The target was an IS200/IS605 family transposase from an Omnitrophica bacterium.

Target sequence: MVGRNYHQIFNHFVWRTKESEPLLSDEIRERVHQAIWEKCKELGCPPIAIGSIEDHIHLLVEMKPSISPAELIKSVKGSSSHYISQDLITDRPFHWQSSYGVFSISKRIVPKTRDYVLNQRQHHSEGPVFQELERTE

Starting nanobody, numbered sequentially along its chain: EVKLVESGGGLVQPGGSLRLSCAASGSILRFYFVGWYRQTPGKQRDLVADILIFGLIDYGDSVKGRFTISRDNTKNTVYLQMNSLKPEDTAVYYCYGEDQDGDEYWGQGTQVTVSS

All structures and effects on binding were predicted by computer, not measured.

The first candidate changed the binder's Ile53 to Pro in CDR2 and Gln100 to Lys in CDR3, and predicted binding was essentially unchanged. Proline kept isoleucine's contact with target Phe103 but lost Leu133. Gln100 had rested against target Phe103 and made a backbone hydrogen bond with Ser104, whereas Lys100 bonded through its backbone to Ser106. The pose shifted, bringing binder Phe33 against target Lys112 and Tyr116 but breaking binder Tyr32's hydrogen bond to target Thr113. Gains and losses may have cancelled, and the starting design remained the running best.

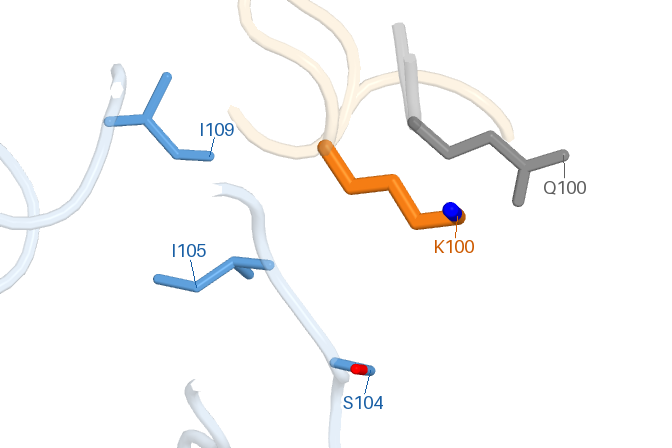
Gln100 to Lys near target Ser104, Ile105 and Ile109, with the old binder laid onto the new pose (old side chain gray, new orange, target residues blue). Each close-up shows one of several predicted models, with close polar atoms joined by dashes; the text goes by what most predictions agree on, which may be fewer bonds.

With Tyr32 to Phe in CDR1 and Gly102 to Leu in CDR3, computed binding went down sharply. Tyr32 had sat among target His12, Phe103 and Ile105, hydrogen bonding to His12 and Thr113, while Gly102 paired with the backbone of target Ser104. No reliable complex emerged. Phenylalanine lacks tyrosine's hydrogen-bonding hydroxyl, a plausible cost that could not be separated from the leucine's effect.

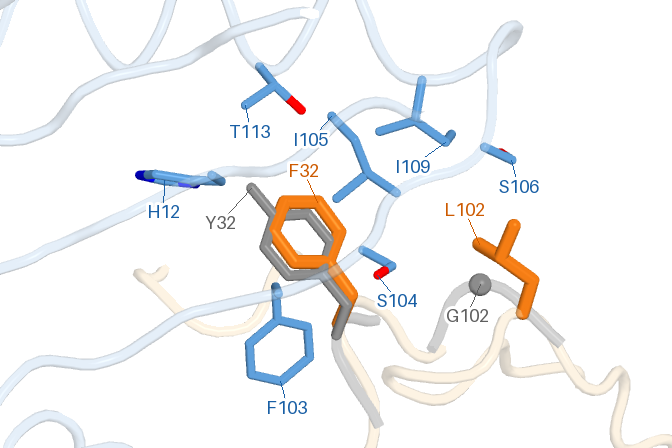
Tyr32 to Phe and Gly102 to Leu, with target residues including His12, Ser104 and Thr113.

Leu29 to Val and Phe33 to Thr, both in CDR1, gave a candidate predicted to bind more weakly. Leu29 had lain against target Glu132 and Phe33 against target Ile109, and the shorter replacements hardly reached those partners. Binder Glu98 and Gln100 picked up hydrogen bonds to the target's backbone, but these apparently did not repay the lost packing.

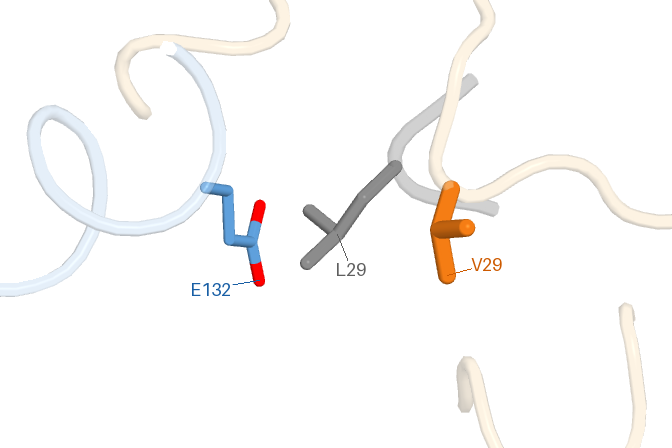
Leu29 to Val beside target Glu132.

Phe33 to Val in CDR1 came with Gln100 to Arg in CDR3, and predicted binding was improved. Valine held the contact with target Ile109 that the similarly sized threonine had nearly lost, suggesting that a nonpolar surface mattered more there than bulk. Arginine kept the backbone bond to target Ser104 and the contact with Phe103, and its longer side chain also reached Leu133. Neither mutation was tested alone, and both entered the running best.

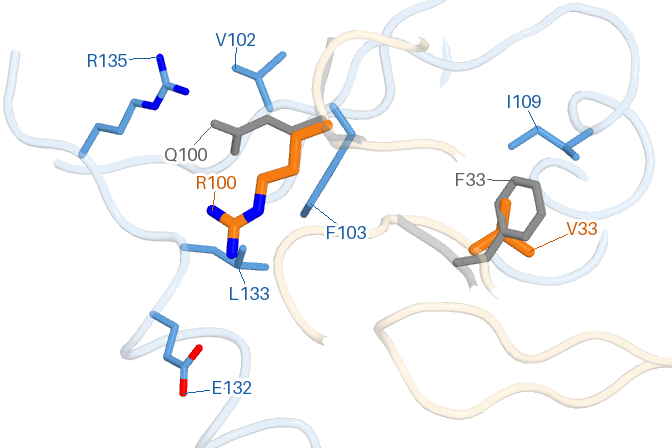
Phe33 to Val and Gln100 to Arg, with target residues including Phe103, Ile109 and Leu133.

The next candidate carried Leu52 to His in CDR2 and Asp101 to Gly in CDR3, a pair expected to hurt badly. In the running best, Leu52 leaned on target Lys112 and Tyr116, while Asp101 only grazed target Ser104. The candidate could not be placed with confidence. A polar histidine may have suited that packing poorly, or glycine may have loosened CDR3.

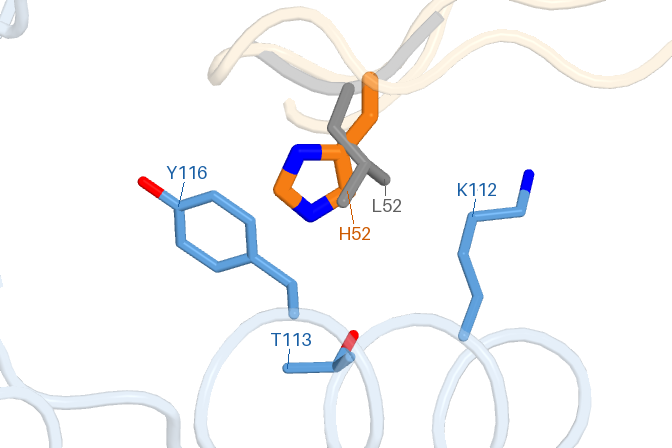
Leu52 to His near target Lys112, Thr113 and Tyr116.

Changing Phe54 to Tyr in CDR2 and Gly102 to His in CDR3 greatly reduced predicted binding. Phe54 had been surrounded by target His12, His58, Phe103, Tyr116, Glu126, Val129 and Leu133, and such an enclosed site may have had no room for a hydroxyl. Histidine might also have been too bulky where Gly102 had bonded to target Ser104. With no dependable pose, neither explanation could be checked.

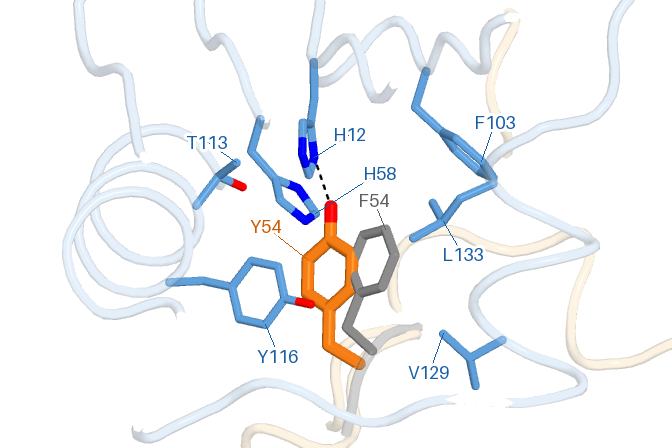
Phe54 to Tyr among target residues including His12, His58, Phe103 and Tyr116.

A candidate with Tyr32 to Ile in CDR1 and Asp58 to Glu in CDR2 was predicted to bind far more weakly. Its placement was uncertain, but isoleucine could offer neither tyrosine's ring nor its hydrogen bonds to target His12 and Thr113. Asp58 had formed a salt bridge with target Lys112. Glutamate kept the charge while carrying it farther out, possibly spoiling the geometry.

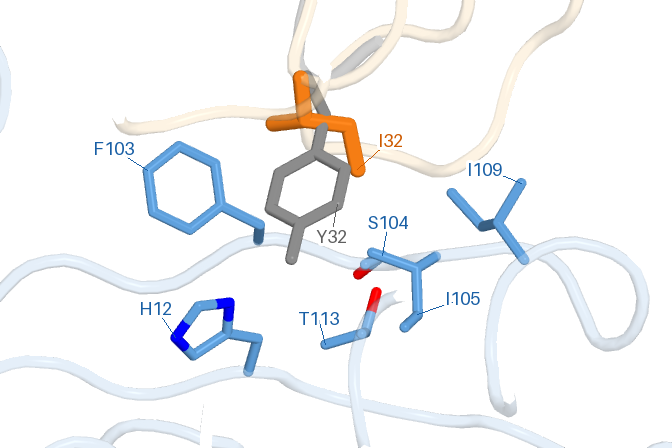
Tyr32 to Ile, laid onto the earlier design's pose, near target His12, Phe103, Ile105 and Thr113.

After Asp50 to Glu in CDR2 and Glu98 to Trp in CDR3, computed binding went far down. Asp50 had also been salt-bridged to target Lys112, and Glu98 had hydrogen bonded to target Ser106 and paired with Arg108. No trustworthy structure resulted. Lengthening one acid and replacing the other with a bulky neutral ring could have disrupted both charge pairings.

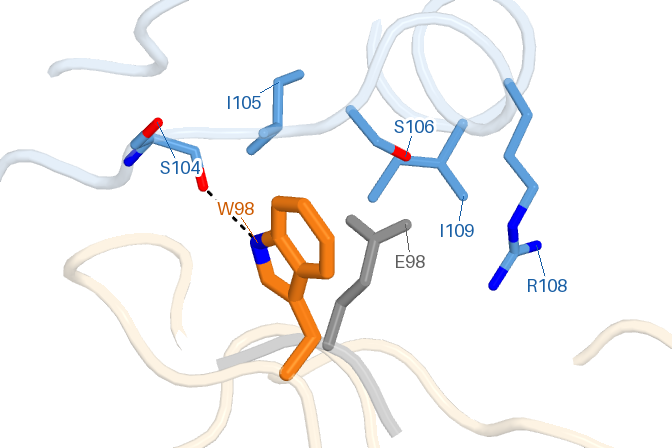
Glu98 to Trp beside target Ser104, Ile105, Ser106, Arg108 and Ile109.

Ile53 to Phe in CDR2, together with Arg100 to Lys in CDR3, was expected to hurt. Where isoleucine had touched target Phe103, phenylalanine also reached Glu132 and Leu133. Lysine kept the backbone bond to target Ser104 and the contact with Phe103 but gave up Leu133, and binder Leu56 came away from target Tyr116. Wider contact at one position thus came with losses elsewhere, which may have outweighed it.

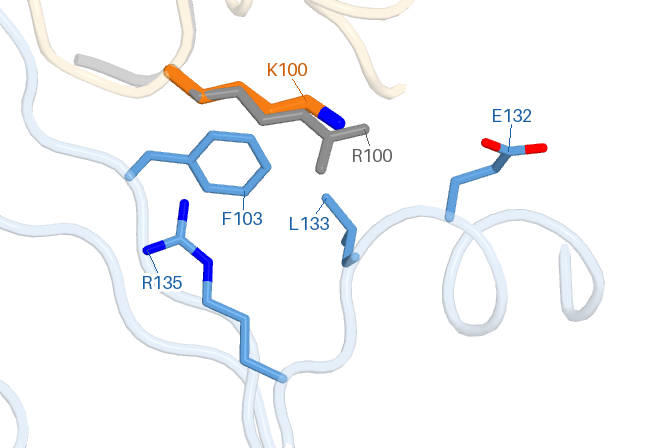
Arg100 to Lys near target Phe103, Glu132, Leu133 and Arg135.

Leu29 to His in CDR1 and Glu98 to Ile in CDR3 left predicted binding severely reduced. Leu29 only brushed target Glu132 in the running best, so Glu98 seemed to have more to lose. An isoleucine side chain could supply neither the hydrogen bond to target Ser106 nor the salt bridge to Arg108. The complex was modelled too uncertainly to confirm this or to rule out a cost from the histidine.

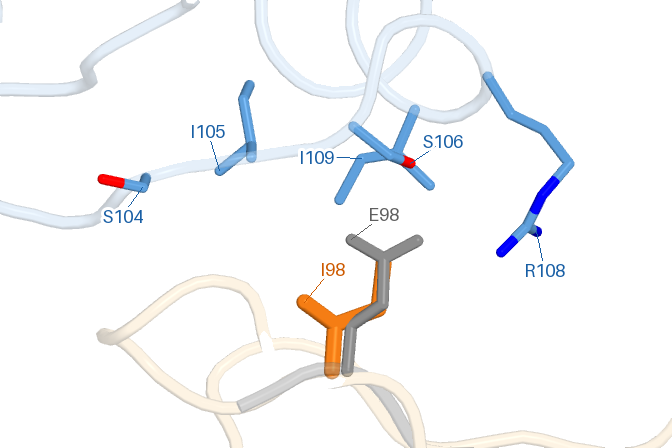
Glu98 to Ile, laid onto the earlier design's pose, near target Ser106, Arg108 and Ile109.

Within CDR3, Glu98 to Tyr and Arg100 to Val reduced predicted binding. Tyrosine lay along target Ser104, Ile105, Ser106 and Ile109 and hydrogen bonded to the backbone of both serines, but the salt bridge to Arg108 was gone. Valine touched target Phe103 without arginine's reach to Leu133. Binder positions 100 and 102 both lost their backbone bonds to target Ser104, and binder Phe54 lost target Leu133. The new packing seemed a poor substitute for what it displaced.

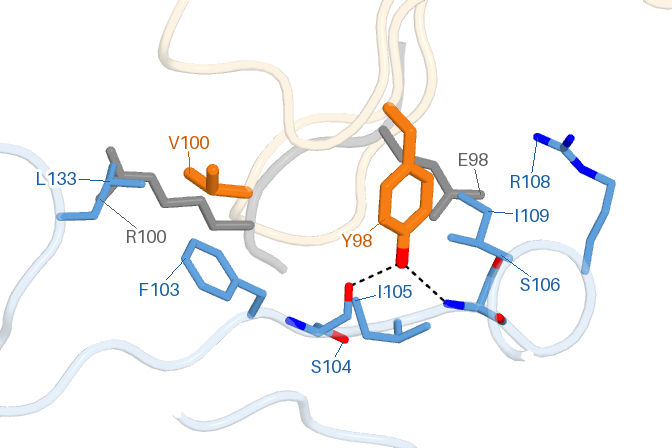
Glu98 to Tyr and Arg100 to Val, with target residues including Phe103, Ser104, Ser106 and Arg108.

When CDR2 received Leu52 to Ile and Asp58 to Gly, computed binding went down steeply. Both original residues had contacted target Lys112, and Leu52 had also met target Tyr116. Glycine removed a salt-bridging side chain, while isoleucine's branch nearer the backbone may have altered the fit. The pose was too uncertain to show which mattered.

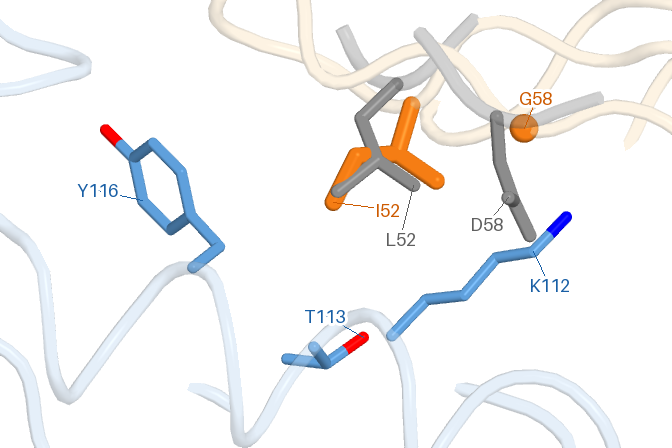
Leu52 to Ile and Asp58 to Gly near target Lys112, Thr113 and Tyr116.

Another candidate combined Asp58 to Gln in CDR2 with Asp101 to Ala in CDR3 and was predicted to bind much more weakly. No convincing arrangement on the target was found. Neutral glutamine could not reproduce Asp58's salt bridge to target Lys112, whereas alanine replaced a residue that had scarcely met target Ser104. Glutamate, glycine and glutamine had all fared badly at binder position 58, suggesting that both aspartate's charge and its length mattered, although each had come with a second mutation.

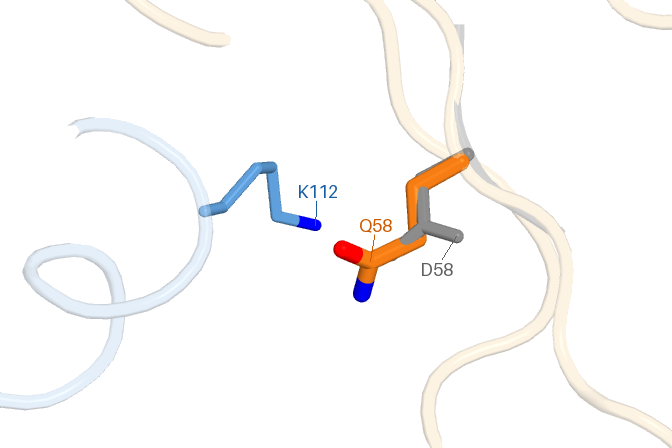
Asp58 to Gln, laid onto the earlier design's pose, beside target Lys112.

With the neighboring CDR2 mutations Leu56 to Pro and Ile57 to Thr, computed binding went up. Proline preserved leucine's contact with target Tyr116 and added one with His123. Its ring restricts the backbone, so it may also have steadied the loop carrying binder Phe54. Neither isoleucine nor threonine at position 57 made lasting contact with the target, leaving any contribution from that mutation unexplained. Both were carried into the running best.

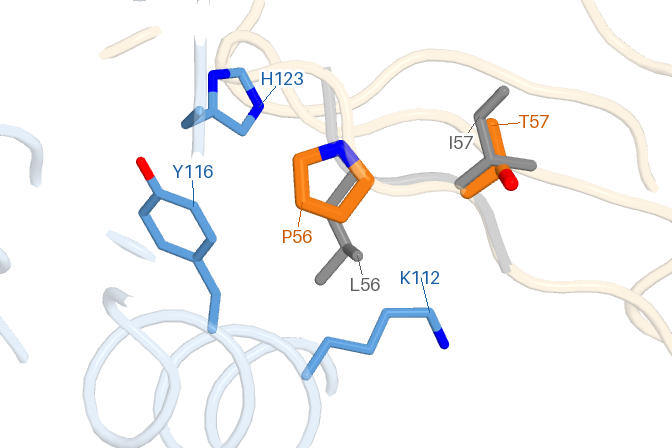
Leu56 to Pro and Ile57 to Thr, with target Lys112, Tyr116 and His123.

Asp50 to Asn in CDR2, paired with Asp101 to Leu in CDR3, was expected to hurt a great deal. Asparagine has nearly aspartate's shape but lacks the charge that had paired with target Lys112. Leucine put a nonpolar side chain at a position that had only skimmed target Ser104. Losing the salt bridge was a likely cause, but the pose was unreliable. Every candidate lacking Asp101 had also done poorly, so that residue may have mattered in a way its contacts did not reveal.

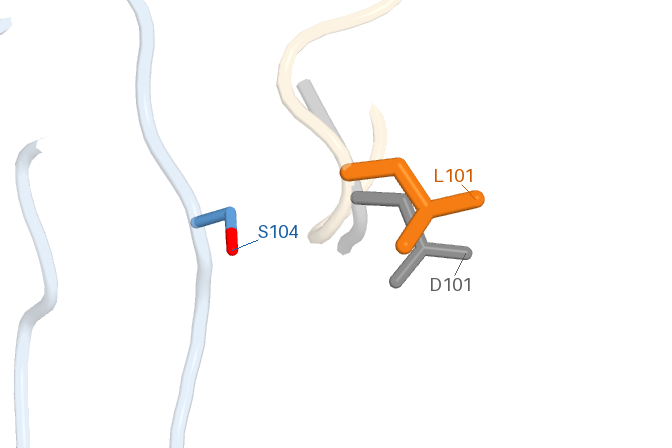
Asp101 to Leu, laid onto the earlier design's pose, beside target Ser104.

Tyr96 to Leu and Gly102 to Thr, both in CDR3, produced a candidate predicted to bind more tightly. Tyr96 had rested on target Arg108 and hydrogen bonded to it, whereas leucine made only faint contact. Threonine gave up glycine's backbone bond to target Ser104 but settled against Ser104, Ile105 and Ser106, perhaps fitting where the larger leucine and histidine had not. Elsewhere, binder Leu29 met target Val129, and binder Glu98 gained a hydrogen bond to the backbone of target Ser106. These gains apparently outweighed the lost bonds, and the running best took both mutations.

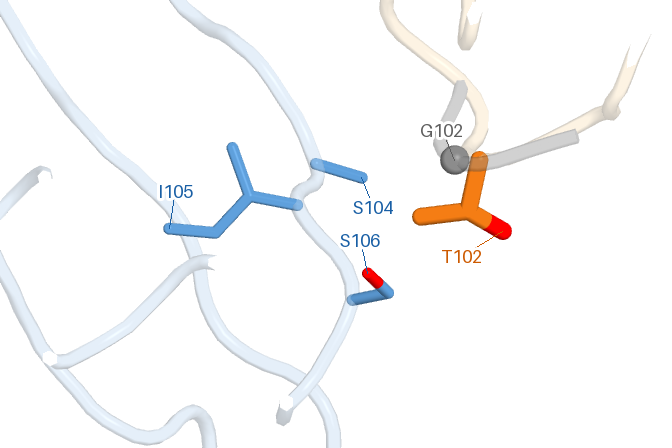
Gly102 to Thr alongside target Ser104, Ile105 and Ser106.

That candidate was the best overall. It carried Phe33 to Val, Leu56 to Pro, Ile57 to Thr, Tyr96 to Leu, Gln100 to Arg and Gly102 to Thr. Its interface was modelled with confidence, and it was predicted to bind far more tightly than the starting nanobody.

Final sequence: EVKLVESGGGLVQPGGSLRLSCAASGSILRFYVVGWYRQTPGKQRDLVADILIFGPTDYGDSVKGRFTISRDNTKNTVYLQMNSLKPEDTAVYYCLGEDRDTDEYWGQGTQVTVSS

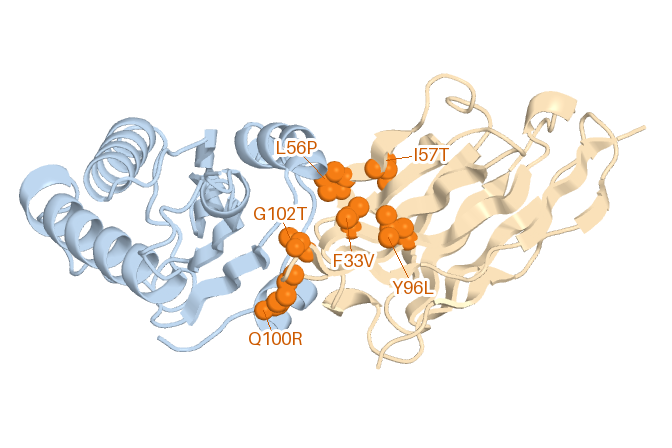
The whole final complex, with the target in pale blue, the binder in pale orange and the side chains that differ from the start as orange spheres.

Against this target, the predictions favored a binder built around two aromatic residues. Phe54 filled the site lined by target His12, His58, Phe103, Tyr116, Val129 and Leu133, while Tyr32 combined ring packing with hydrogen bonds to target His12 and Thr113. They also favored acids facing the target's positively charged helix, with short aspartates at binder positions 50 and 58 for Lys112 and a glutamate at 98 for Arg108 and the nearby Ser106.

Around that core, the preferred binder side chains were mostly nonpolar: Val33 on target Ile109, Leu52 on Lys112, Pro56 on Tyr116, and Leu29 and Ile53 on Val129. Along the target stretch from Phe103 to Ser106, the predictions favored arginine at binder position 100, with its backbone bonded to Ser104, and a small threonine at 102. That arginine ended up close to the like charge of target Arg135, a possible drawback.

The changes to avoid, by these predictions, were neutralizing or lengthening the salt-bridging acids, altering either aromatic anchor even by a hydroxyl, replacing binder Leu52 or Asp101, and putting a large side chain at position 102. Because every mutation came with a partner, each of these preferences remained an inference from pairs.